The target is a putative restriction endonuclease domain-containing protein from Moraxella, or possibly one domain of it. The site is an exposed beta strand and a neighboring helix, and the binder is a 67-residue miniprotein.

Target sequence: MNCDVDNKMTTQEFLAMLQNSDKDKRTELINGQMVQIAPMKPRQAKLIVNCANLITTHLYNQKSSCFCFTKMICKIDEHNCPQPDILVVCNDSVHGELLAHPTVVGEIFSSNRSNDMKKLARYKKCPSIFEILMIEQNKMQITLHKKTKWGNGRMRLIMQASVFI

Starting binder: MSLIDILLLEILTPLKNDGELEEKEDRARKEGKIVDLTFEYKGYKVNVEIEYFDEEDDEKYIISVEP

Predicted structure:
Amino acid sequence: MNCDVDNKMTTQEFLAMLQNSDKDKRTELINGQMVQIAPMKPRQAKLIVNCANLITTHLYNQKSSCFCFTKMICKIDEHNCPQPDILVVCNDSVHGELLAHPTVVGEIFSSNRSNDMKKLARYKKCPSIFEILMIEQNKMQITLHKKTKWGNGRMRLIMQASVFI
Amino acid sequence: MSLIDILLLEILTPLKNDGELEEKEDRARKEGKIVDLTFEYKGYKVNVEIEYFDEEDDEKYIISVEP
């Protein structure tokens, strides 16, 4: 019943708390714990804009039903609502104010690398996410995690559009 | 334009005109090995390490650029 280490906030509880908050601070829910997001630095912001521009241009040129978002809360399960730097969500999952079922997520590593690694672990377990970009901002390195285990024809079409980005 | 910006812009939107990267991806997948490749892209030396995880059927690409 009461597990001090495992006292996890649900997505529903998290979203309810956000509706009642007037603070200008951005937060996300990772493994049932609210995590405050550090203020964005100029280099991080520039990388996000450049990445979003390339992804959006690619999706448009491919006439994709998917859209790129930045800095938007997305539900991935009942204990995880991350706010990834880069987020791709497709037509069937763009409803209301809460995005869900992302196909691509991108993170630019922050000073809180422990939280970034927790997010990566959750992204890997999310069935809708097929590509995960982890971008270094202090060296010229990108790590791409690509899932091929569930690559049927429809999923490959979505992943193919994302790969061109 | 920083080196990080070049990596992000040029690597994330590659035009696969010759298929070399795709061929090495297929080899890494079939052989279940870590495969390294090095090539030049717009004057930069680019290293790509490809790792295939047989039990998870997942791929990991580490893409880095030497100055």
């Amino acid at each position: 019943m009461n597990c001090d280490v495992d006292n996890k906030m649900t997505t529903q509880e998290f979203l309810a708390m956000l509706q009642n908050s007037d603070k200008d601070k951005r937060t996300e829910l990772i493994n049932g714990q609210m995590v405050q997001i550090a203020p964005m630095k100029p280099r991080q912001a520039k990388l996000i804009v450049n990445c979003a521009n390339l992804i959006t241009t690619h999706l448009y040129n491919q006439k994709s039903s998917c859209f790129c978002f930045t800095k938007m809360i997305c539900k991935i399960d009942e204990h995880n609502c991350p706010q990834p730097d880069i987020l791709v969500v497709c037509n069937d999952s763009v409803h209301g104010e809460l995005l869900a079922h992302p196909t691509v997520v991108g993170e630019i590593f922050s000073s809180n690398r422990s939280n970034d690694m927790k997010k990566l672990a959750r992204y890997k377990k999310c069935p809708s996410i097929f590509e995960i970009l982890m971008i270094e901002q202090n060296k010229m390195q990108i790590t791409l995690h690509k899932k091929t285990k569930w690559g049927n024809g429809r999923m490959r079409l979505i992943m193919q559009a994302s790969v061109f980005i | 334009m920083s080196l990080i910006d070049i990596l992000l812009l040029e690597i994330l939107t590659p035009l696969k005109n010759d298929g070399e990267l795709e061929e090495k991806e297929d080899r890494a997948r079939k052989e279940g090995k870590i495969v390294d490749l090095t090539f030049e892209y717009k004057g930069y030396k680019v290293n790509v390490e490809i790792e295939y995880f047989d039990e998870e059927d997942d791929e990991k690409y580490i893409i880095s650029v030497e100055p």

At the start, the binder's third strand pairs with the target's strand: binder Glu59, Tyr61, Ile63 and Val65 make backbone hydrogen bonds to target Lys146, Leu144, Ile142 and Met140, respectively. The binder's first helix lays hydrophobic side chains against a target surface that includes Leu47, Cys51 and Leu54.

All structures and binding outcomes here are computed rather than measured. Each mutant adds substitutions to the best binder so far, called the incumbent.

## Mutant 1: D5Q

The complex bearing D5Q is likely no tighter or looser than the starting one. Binder Asp5, in the first helix, only grazes target Asn50, whereas the neutral glutamine rests against it as the binder shifts. This closer polar contact brings no evident benefit, so the starting design remains the incumbent.

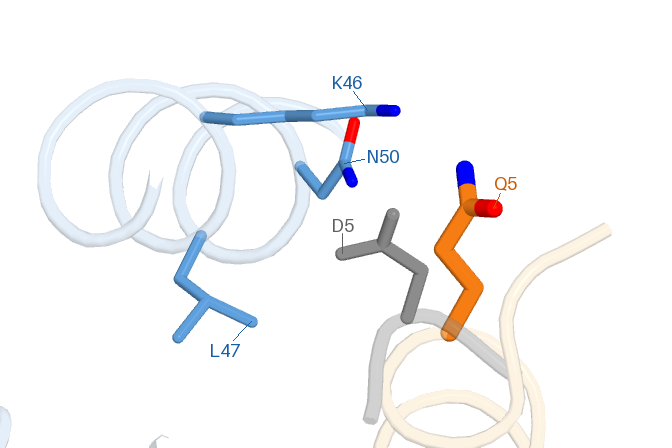
D5Q beside target Lys46, Leu47 and Asn50, with the old side chain gray, the new one orange and target residues blue. Here and below, any dashes link polar atoms that lie close in one sampled model; the text follows the consensus of the predictions, so the two can differ.

## Mutant 2: L9F+I62T

Predicted binding of L9F+I62T is on par with the incumbent's. Originally, binder Leu9 meets target Leu54 and binder Ile62 meets target Gln141. The mutant cannot be placed reliably, so its contacts are unknown and the tie deserves caution. Neither substitution is kept.

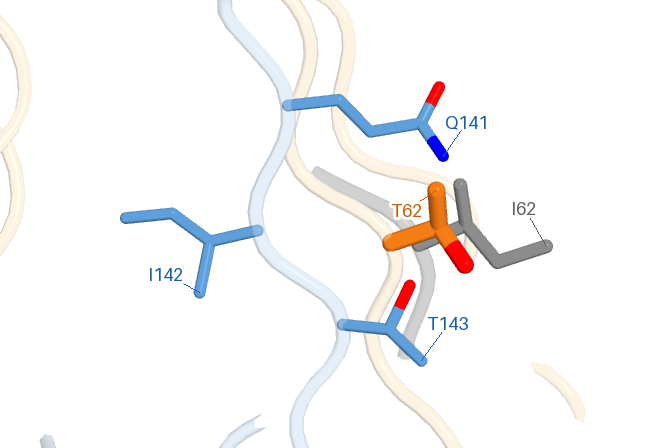
I62T with target Gln141, Ile142 and Thr143.

## Mutant 3: D58F

Consider D58F, which is predicted to help binding. On the binder's third strand, Asp58 only brushes target Lys146, Lys147 and Thr148. Phenylalanine settles among target Lys124, Ile132, His145, Lys146 and Lys147, and the shifted binder also brings its Glu56 against target Lys124. Lysines have long hydrocarbon stems, which probably help this charged patch accommodate a nonpolar ring. D58F becomes the incumbent.

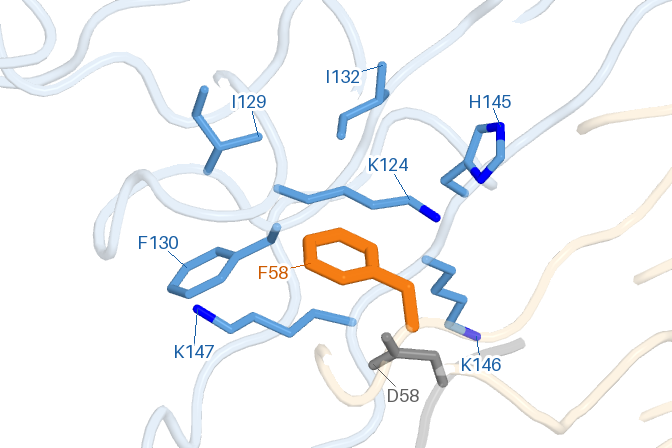
D58F among target Lys124, Ile132, His145, Lys146 and Lys147.

## Mutant 4: D5E+I62V+V65P

The D5E+I62V+V65P mutant is expected to bind far worse. In the incumbent, Asp5 has no lasting contact, Ile62 touches target Gln141, and Val65 pairs with the backbone of target Met140. No dependable arrangement emerges for the mutant. Proline lacks an amide hydrogen and distorts strands, making V65P the natural suspect, though it is not tested alone. The incumbent stays.

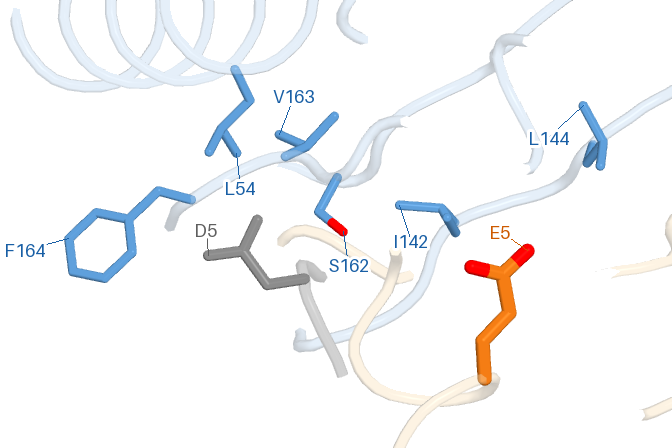
D5E, with the mutant laid onto the earlier design's pose, near target Leu54, Ile142, Leu144 and Phe164.

## Mutant 5: K60T+V65E

With K60T+V65E, computed affinity falls sharply. Binder Lys60 had lain across target Thr143 and His145, and binder Val65 against target Met140; where their replacements sit is uncertain. Shortening one side chain may cost packing, while charging the other may suit the nonpolar methionine poorly. Both substitutions are dropped.

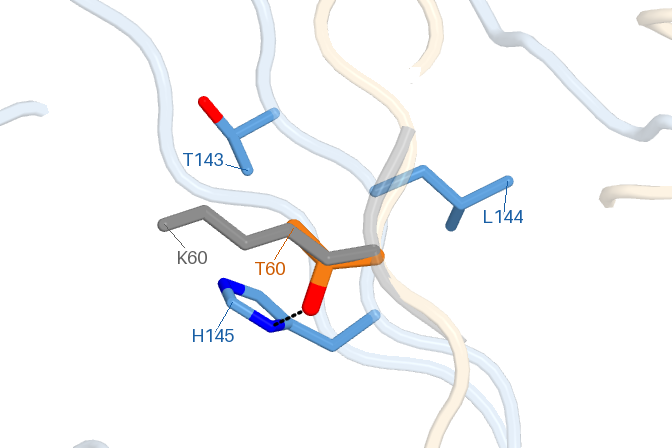
K60T opposite target Thr143, Leu144 and His145.

## Mutant 6: F53D+Y61F+I62T+V65M

Set against the incumbent, F53D+Y61F+I62T+V65M is far superior in predicted binding. The binder shifts, yet local contacts change little. Its Phe61 still engages target Leu144 and Lys146, its Thr62 still meets target Gln141, and its Met65 keeps the backbone bond to target Met140 without valine's packing. Binder position 53, in the second strand, has no stable contact before or after. These contacts do not explain the gain, and all four substitutions go forward together.

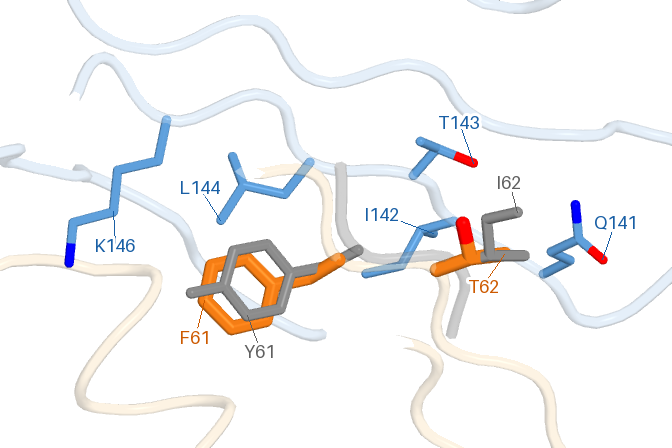
Y61F and I62T along target Gln141, Thr143, Leu144 and Lys146.

## Mutant 7: T13A+E56N

The complex bearing T13A+E56N is likely looser than the incumbent's. As the binder shifts, its Ala13 skims target Ile165, where threonine had no regular contact. Binder Asn56 stays against target Lys124 but exchanges glutamate's salt bridge there for a hydrogen bond to target Lys125. Losing negative charge beside two lysines may be the cost, although T13A could contribute. Neither is kept.

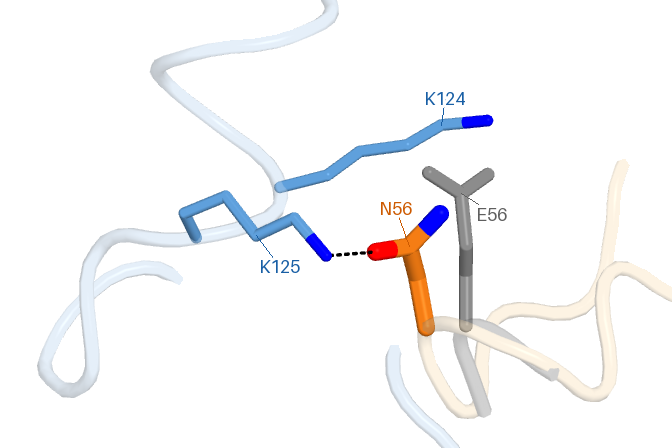
E56N beside target Lys124 and Lys125.

## Mutant 8: L3F+E59D+I63P+S64A

Modelled binding of L3F+E59D+I63P+S64A is much weaker than the incumbent's. Binder Leu3 had no settled partner, but Glu59 and Ile63 bonded to the target backbone at Lys146 and Ile142, and binder Ser64 touched target Gln141. The mutant's placement is unresolved. A proline within the paired strand plausibly disrupts it, though the other substitutions cannot be cleared. The incumbent stands.

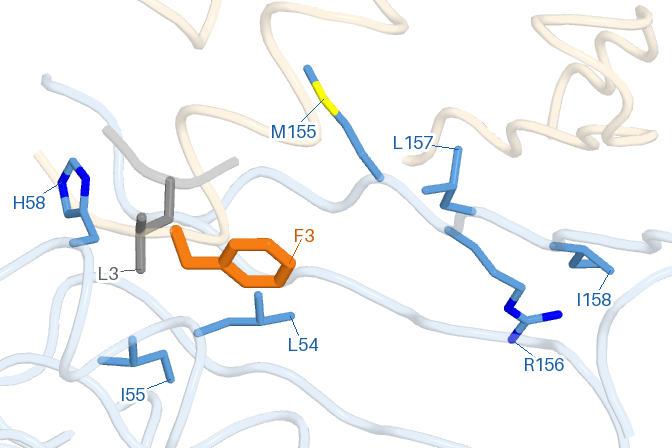
L3F with target Leu54, Ile55, His58 and Leu157.

## Mutant 9: D5L+R29Y+E59S

Take D5L+R29Y+E59S, which is predicted to help binding. Two previously idle binder positions now reach the target: Leu5 lightly touches target Leu47, and Tyr29, in the second helix, rests on target Trp150. Binder Ser59 retains the backbone bond to target Lys146 but leaves Thr148.

The repositioned binder also brings its Glu25 to target Trp150 and its Asp26 into a salt bridge with target Lys149, while giving up the bridge to target Lys124 and some packing on target Leu144. Recruiting the second helix around tryptophan's broad ring may outweigh those losses. All three substitutions are carried forward.

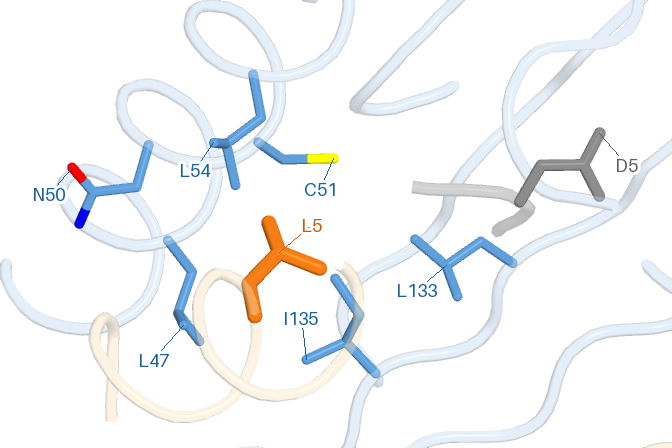
D5L, with the old binder laid onto the new pose, near target Leu47, Asn50, Cys51 and Leu54.

## Mutant 10: K16M+E22R

The K16M+E22R mutant is expected to bind better. Binder Lys16 touched target Ile165, whereas methionine reaches target Leu144 and Phe164. Binder Phe61 likewise moves from target Ile165 back to Leu144. Binder Arg22 finds no stable partner, and the salt bridges from binder positions 22 and 26 to target Lys149 disappear. Better hydrophobic packing plausibly more than repays them. This mutant becomes the incumbent.

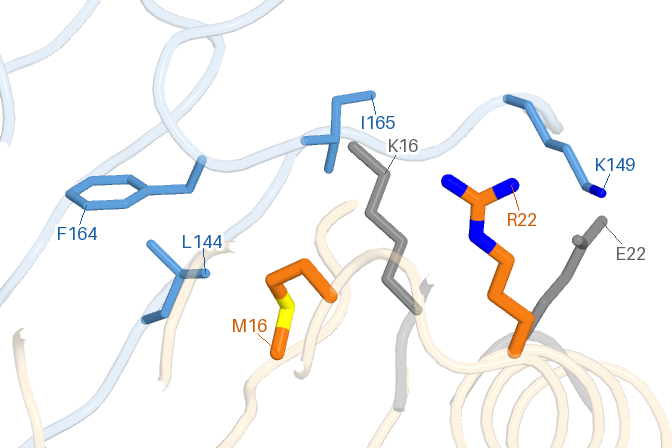
K16M and E22R with target Leu144, Lys149, Phe164 and Ile165.

## Mutant 11: D53E+S59E

With D53E+S59E, predicted affinity is greatly diminished. Binder Asp53 by now forms a salt bridge with target Lys124; glutamate preserves it and adds a hydrogen bond to target His145. Binder Glu59 keeps its backbone pairing and reaches target Leu157. Meanwhile the first helix trades contacts with target Met140 and Cys51 for others, including target Leu54 and Phe164. The contacts offer no clear reason for so large a drop, and both substitutions are discarded.

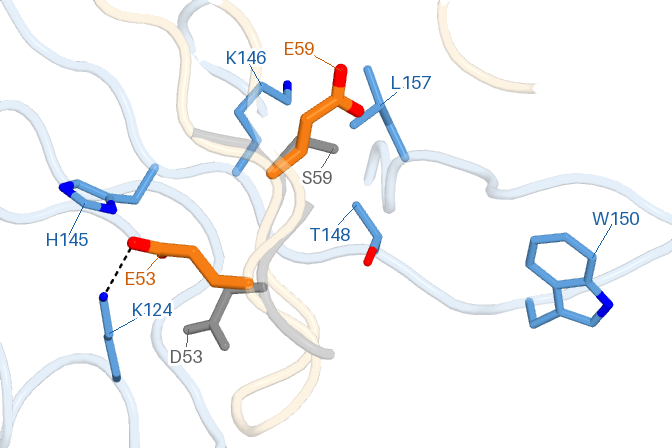
S59E and D53E with target Lys124, His145, Lys146 and Leu157.

## Mutant 12: I4E+E56D

Compared with the incumbent, I4E+E56D is indistinguishable in computed binding. Binder Glu4 leans on target Met140 as isoleucine did. The shorter Asp56 still touches target Lys124 but loses a salt bridge to target Lys125, while binder Asp57 gains hydrogen bonds to target Thr148 and Gly151. Gains and losses may cancel, and the incumbent is retained.

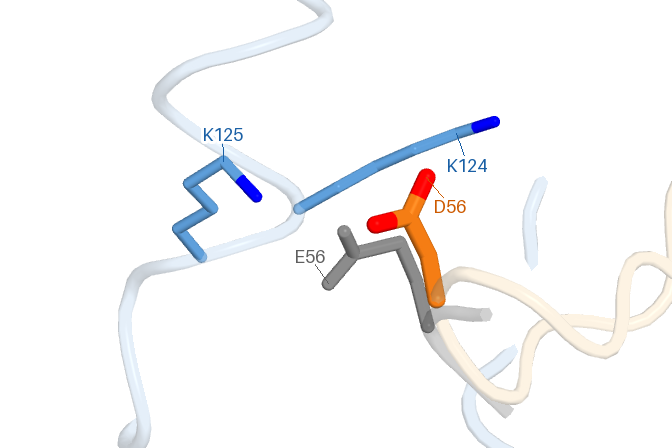
E56D beside target Lys124 and Lys125.

## Mutant 13: L8M+E25L+S64I

The complex bearing L8M+E25L+S64I is likely much looser. Binder Met8 adds target Met140 to leucine's contacts with target Gln141 and Ile142, and binder Ile64 stays on target Gln141. Binder Leu25, however, gives up glutamate's salt bridge to target Lys146 and its contact with Trp150, meeting target Met155 instead. Binder Leu5 also loses hydrophobic partners. Either loss could matter, and nothing is carried forward.

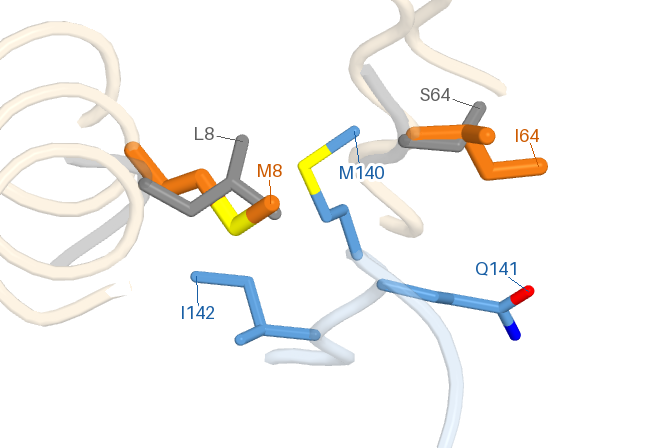
L8M and S64I with target Met140, Gln141 and Ile142.

## Mutant 14: L9F+D26L

Predicted binding of L9F+D26L is stronger than the incumbent's. Binder Leu9 lay against target Cys51 and Ile135; the larger phenylalanine spans target Leu54, Ile55, Val163 and Phe164. Binder Leu26 presses on target Trp150, which aspartate scarcely reached. Both plausibly bury more nonpolar surface, and both join the incumbent. L9F brought no gain alongside I62T earlier, so either its value depends on context or D26L supplies the benefit.

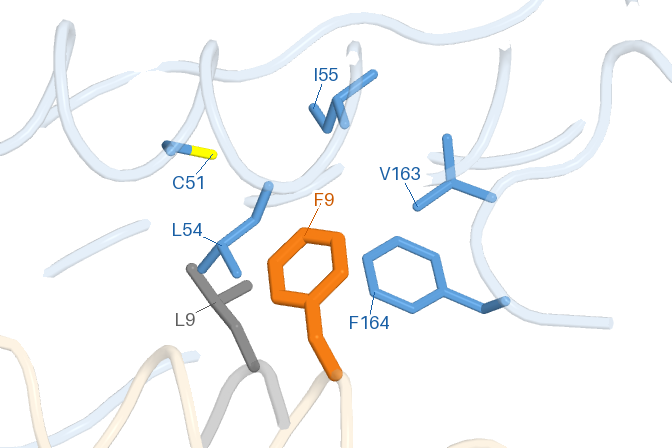
L9F, with the old binder laid onto the new pose, among target Cys51, Leu54, Ile55, Val163 and Phe164.

## Mutant 15: N17V+Y29G+Y44F+S64N

Now consider N17V+Y29G+Y44F+S64N, which is predicted to hurt binding severely. Binder Phe44 and Asn64 preserve contacts with target Met140 and Gln141, respectively. But binder Val17 loses target Ile165, binder Gly29 loses target Trp150, and the first helix sheds packing as the binder moves. Glycine both removes the ring and tends to destabilize helices, making it a plausible but unproven cause. The incumbent holds.

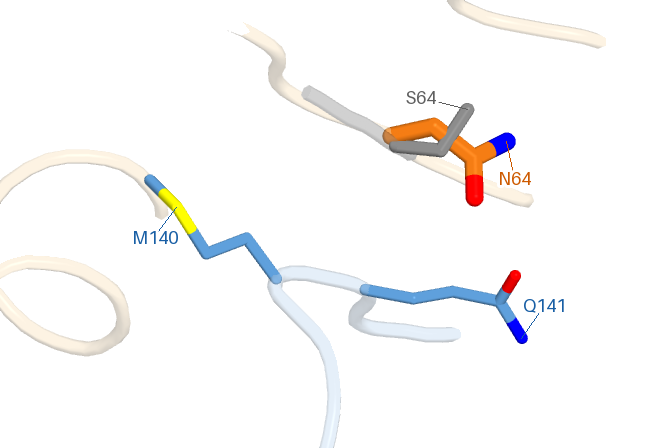
S64N beside target Met140 and Gln141.

## Mutant 16: L8K+E25Q+S64Q

The L8K+E25Q+S64Q mutant is expected to bind far worse. Binder Leu8 sat against target Ile142 and Phe164, whereas lysine merely grazes target Leu54 in a shifted complex, perhaps because burying its charge is costly. Binder Gln25 keeps target Trp150 and adds Met155 but loses the salt bridge to target Lys146. Binder Gln64 has only a faint hold on target Gln141, where serine packed. None is kept.

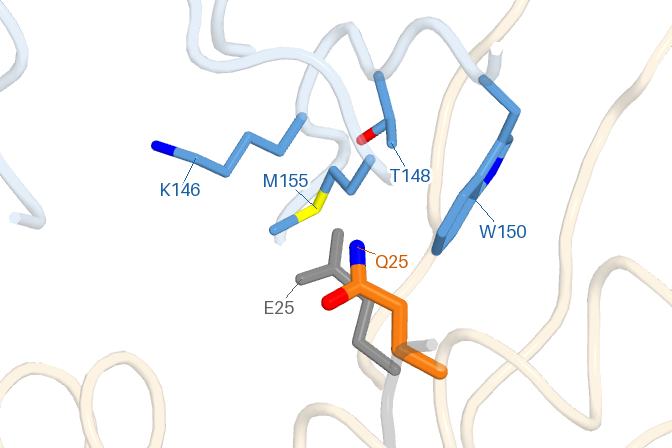
E25Q with target Lys146, Thr148, Trp150 and Met155.

## What the target wants

The best design is mutant 14, whose predicted binding is far better than the starting design's and whose interface is modelled with confidence.

Final binder: MSLILILLFEILTPLMNDGELREKELRAYKEGKIVDLTFEYKGYKVNVEIEYDDEEDFSKFTISMEP

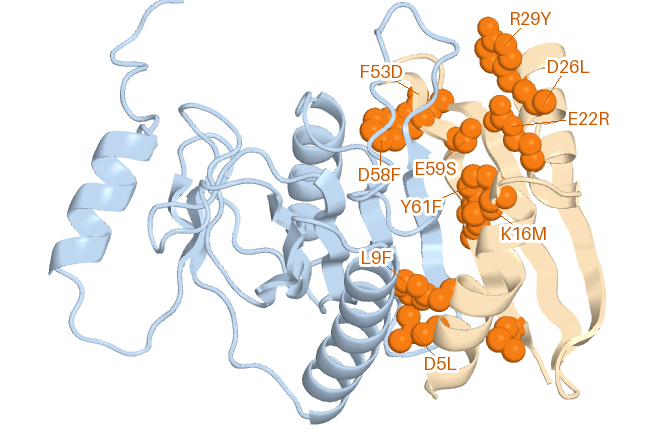
The whole final complex, with the target pale blue, the binder pale orange and side chains that differ from the start as orange spheres.

The predictions favor an unbroken binder strand, with positions 59, 61, 63 and 65 paired to the target backbone from Lys146 to Met140. Beside it, an aromatic ring at binder position 58 has the clearest support, since it is the only gain from a lone substitution. Acidic binder residues at 53 and 56 complement target Lys124 and Lys125.

They also favor nonpolar side chains on both binder helices. Leu5, Leu8, Phe9 and Met16 cover the target surface formed by Cys51, Leu54, Ile142, Leu144 and Phe164. Binder Leu26 and Tyr29 gather around target Trp150, with binder Glu25 bridging to target Lys146.

The warnings come from combined substitutions, so individual blame is uncertain. The predictions disfavor proline in the paired strand, charge at binder positions 8 or 65, glycine at 29, and loss of the negative charge at 25 or 56. Every mutant replacing binder Ser64 also fares poorly, as does lengthening Asp53 and Ser59 together to glutamate, so those short side chains are the safer choice.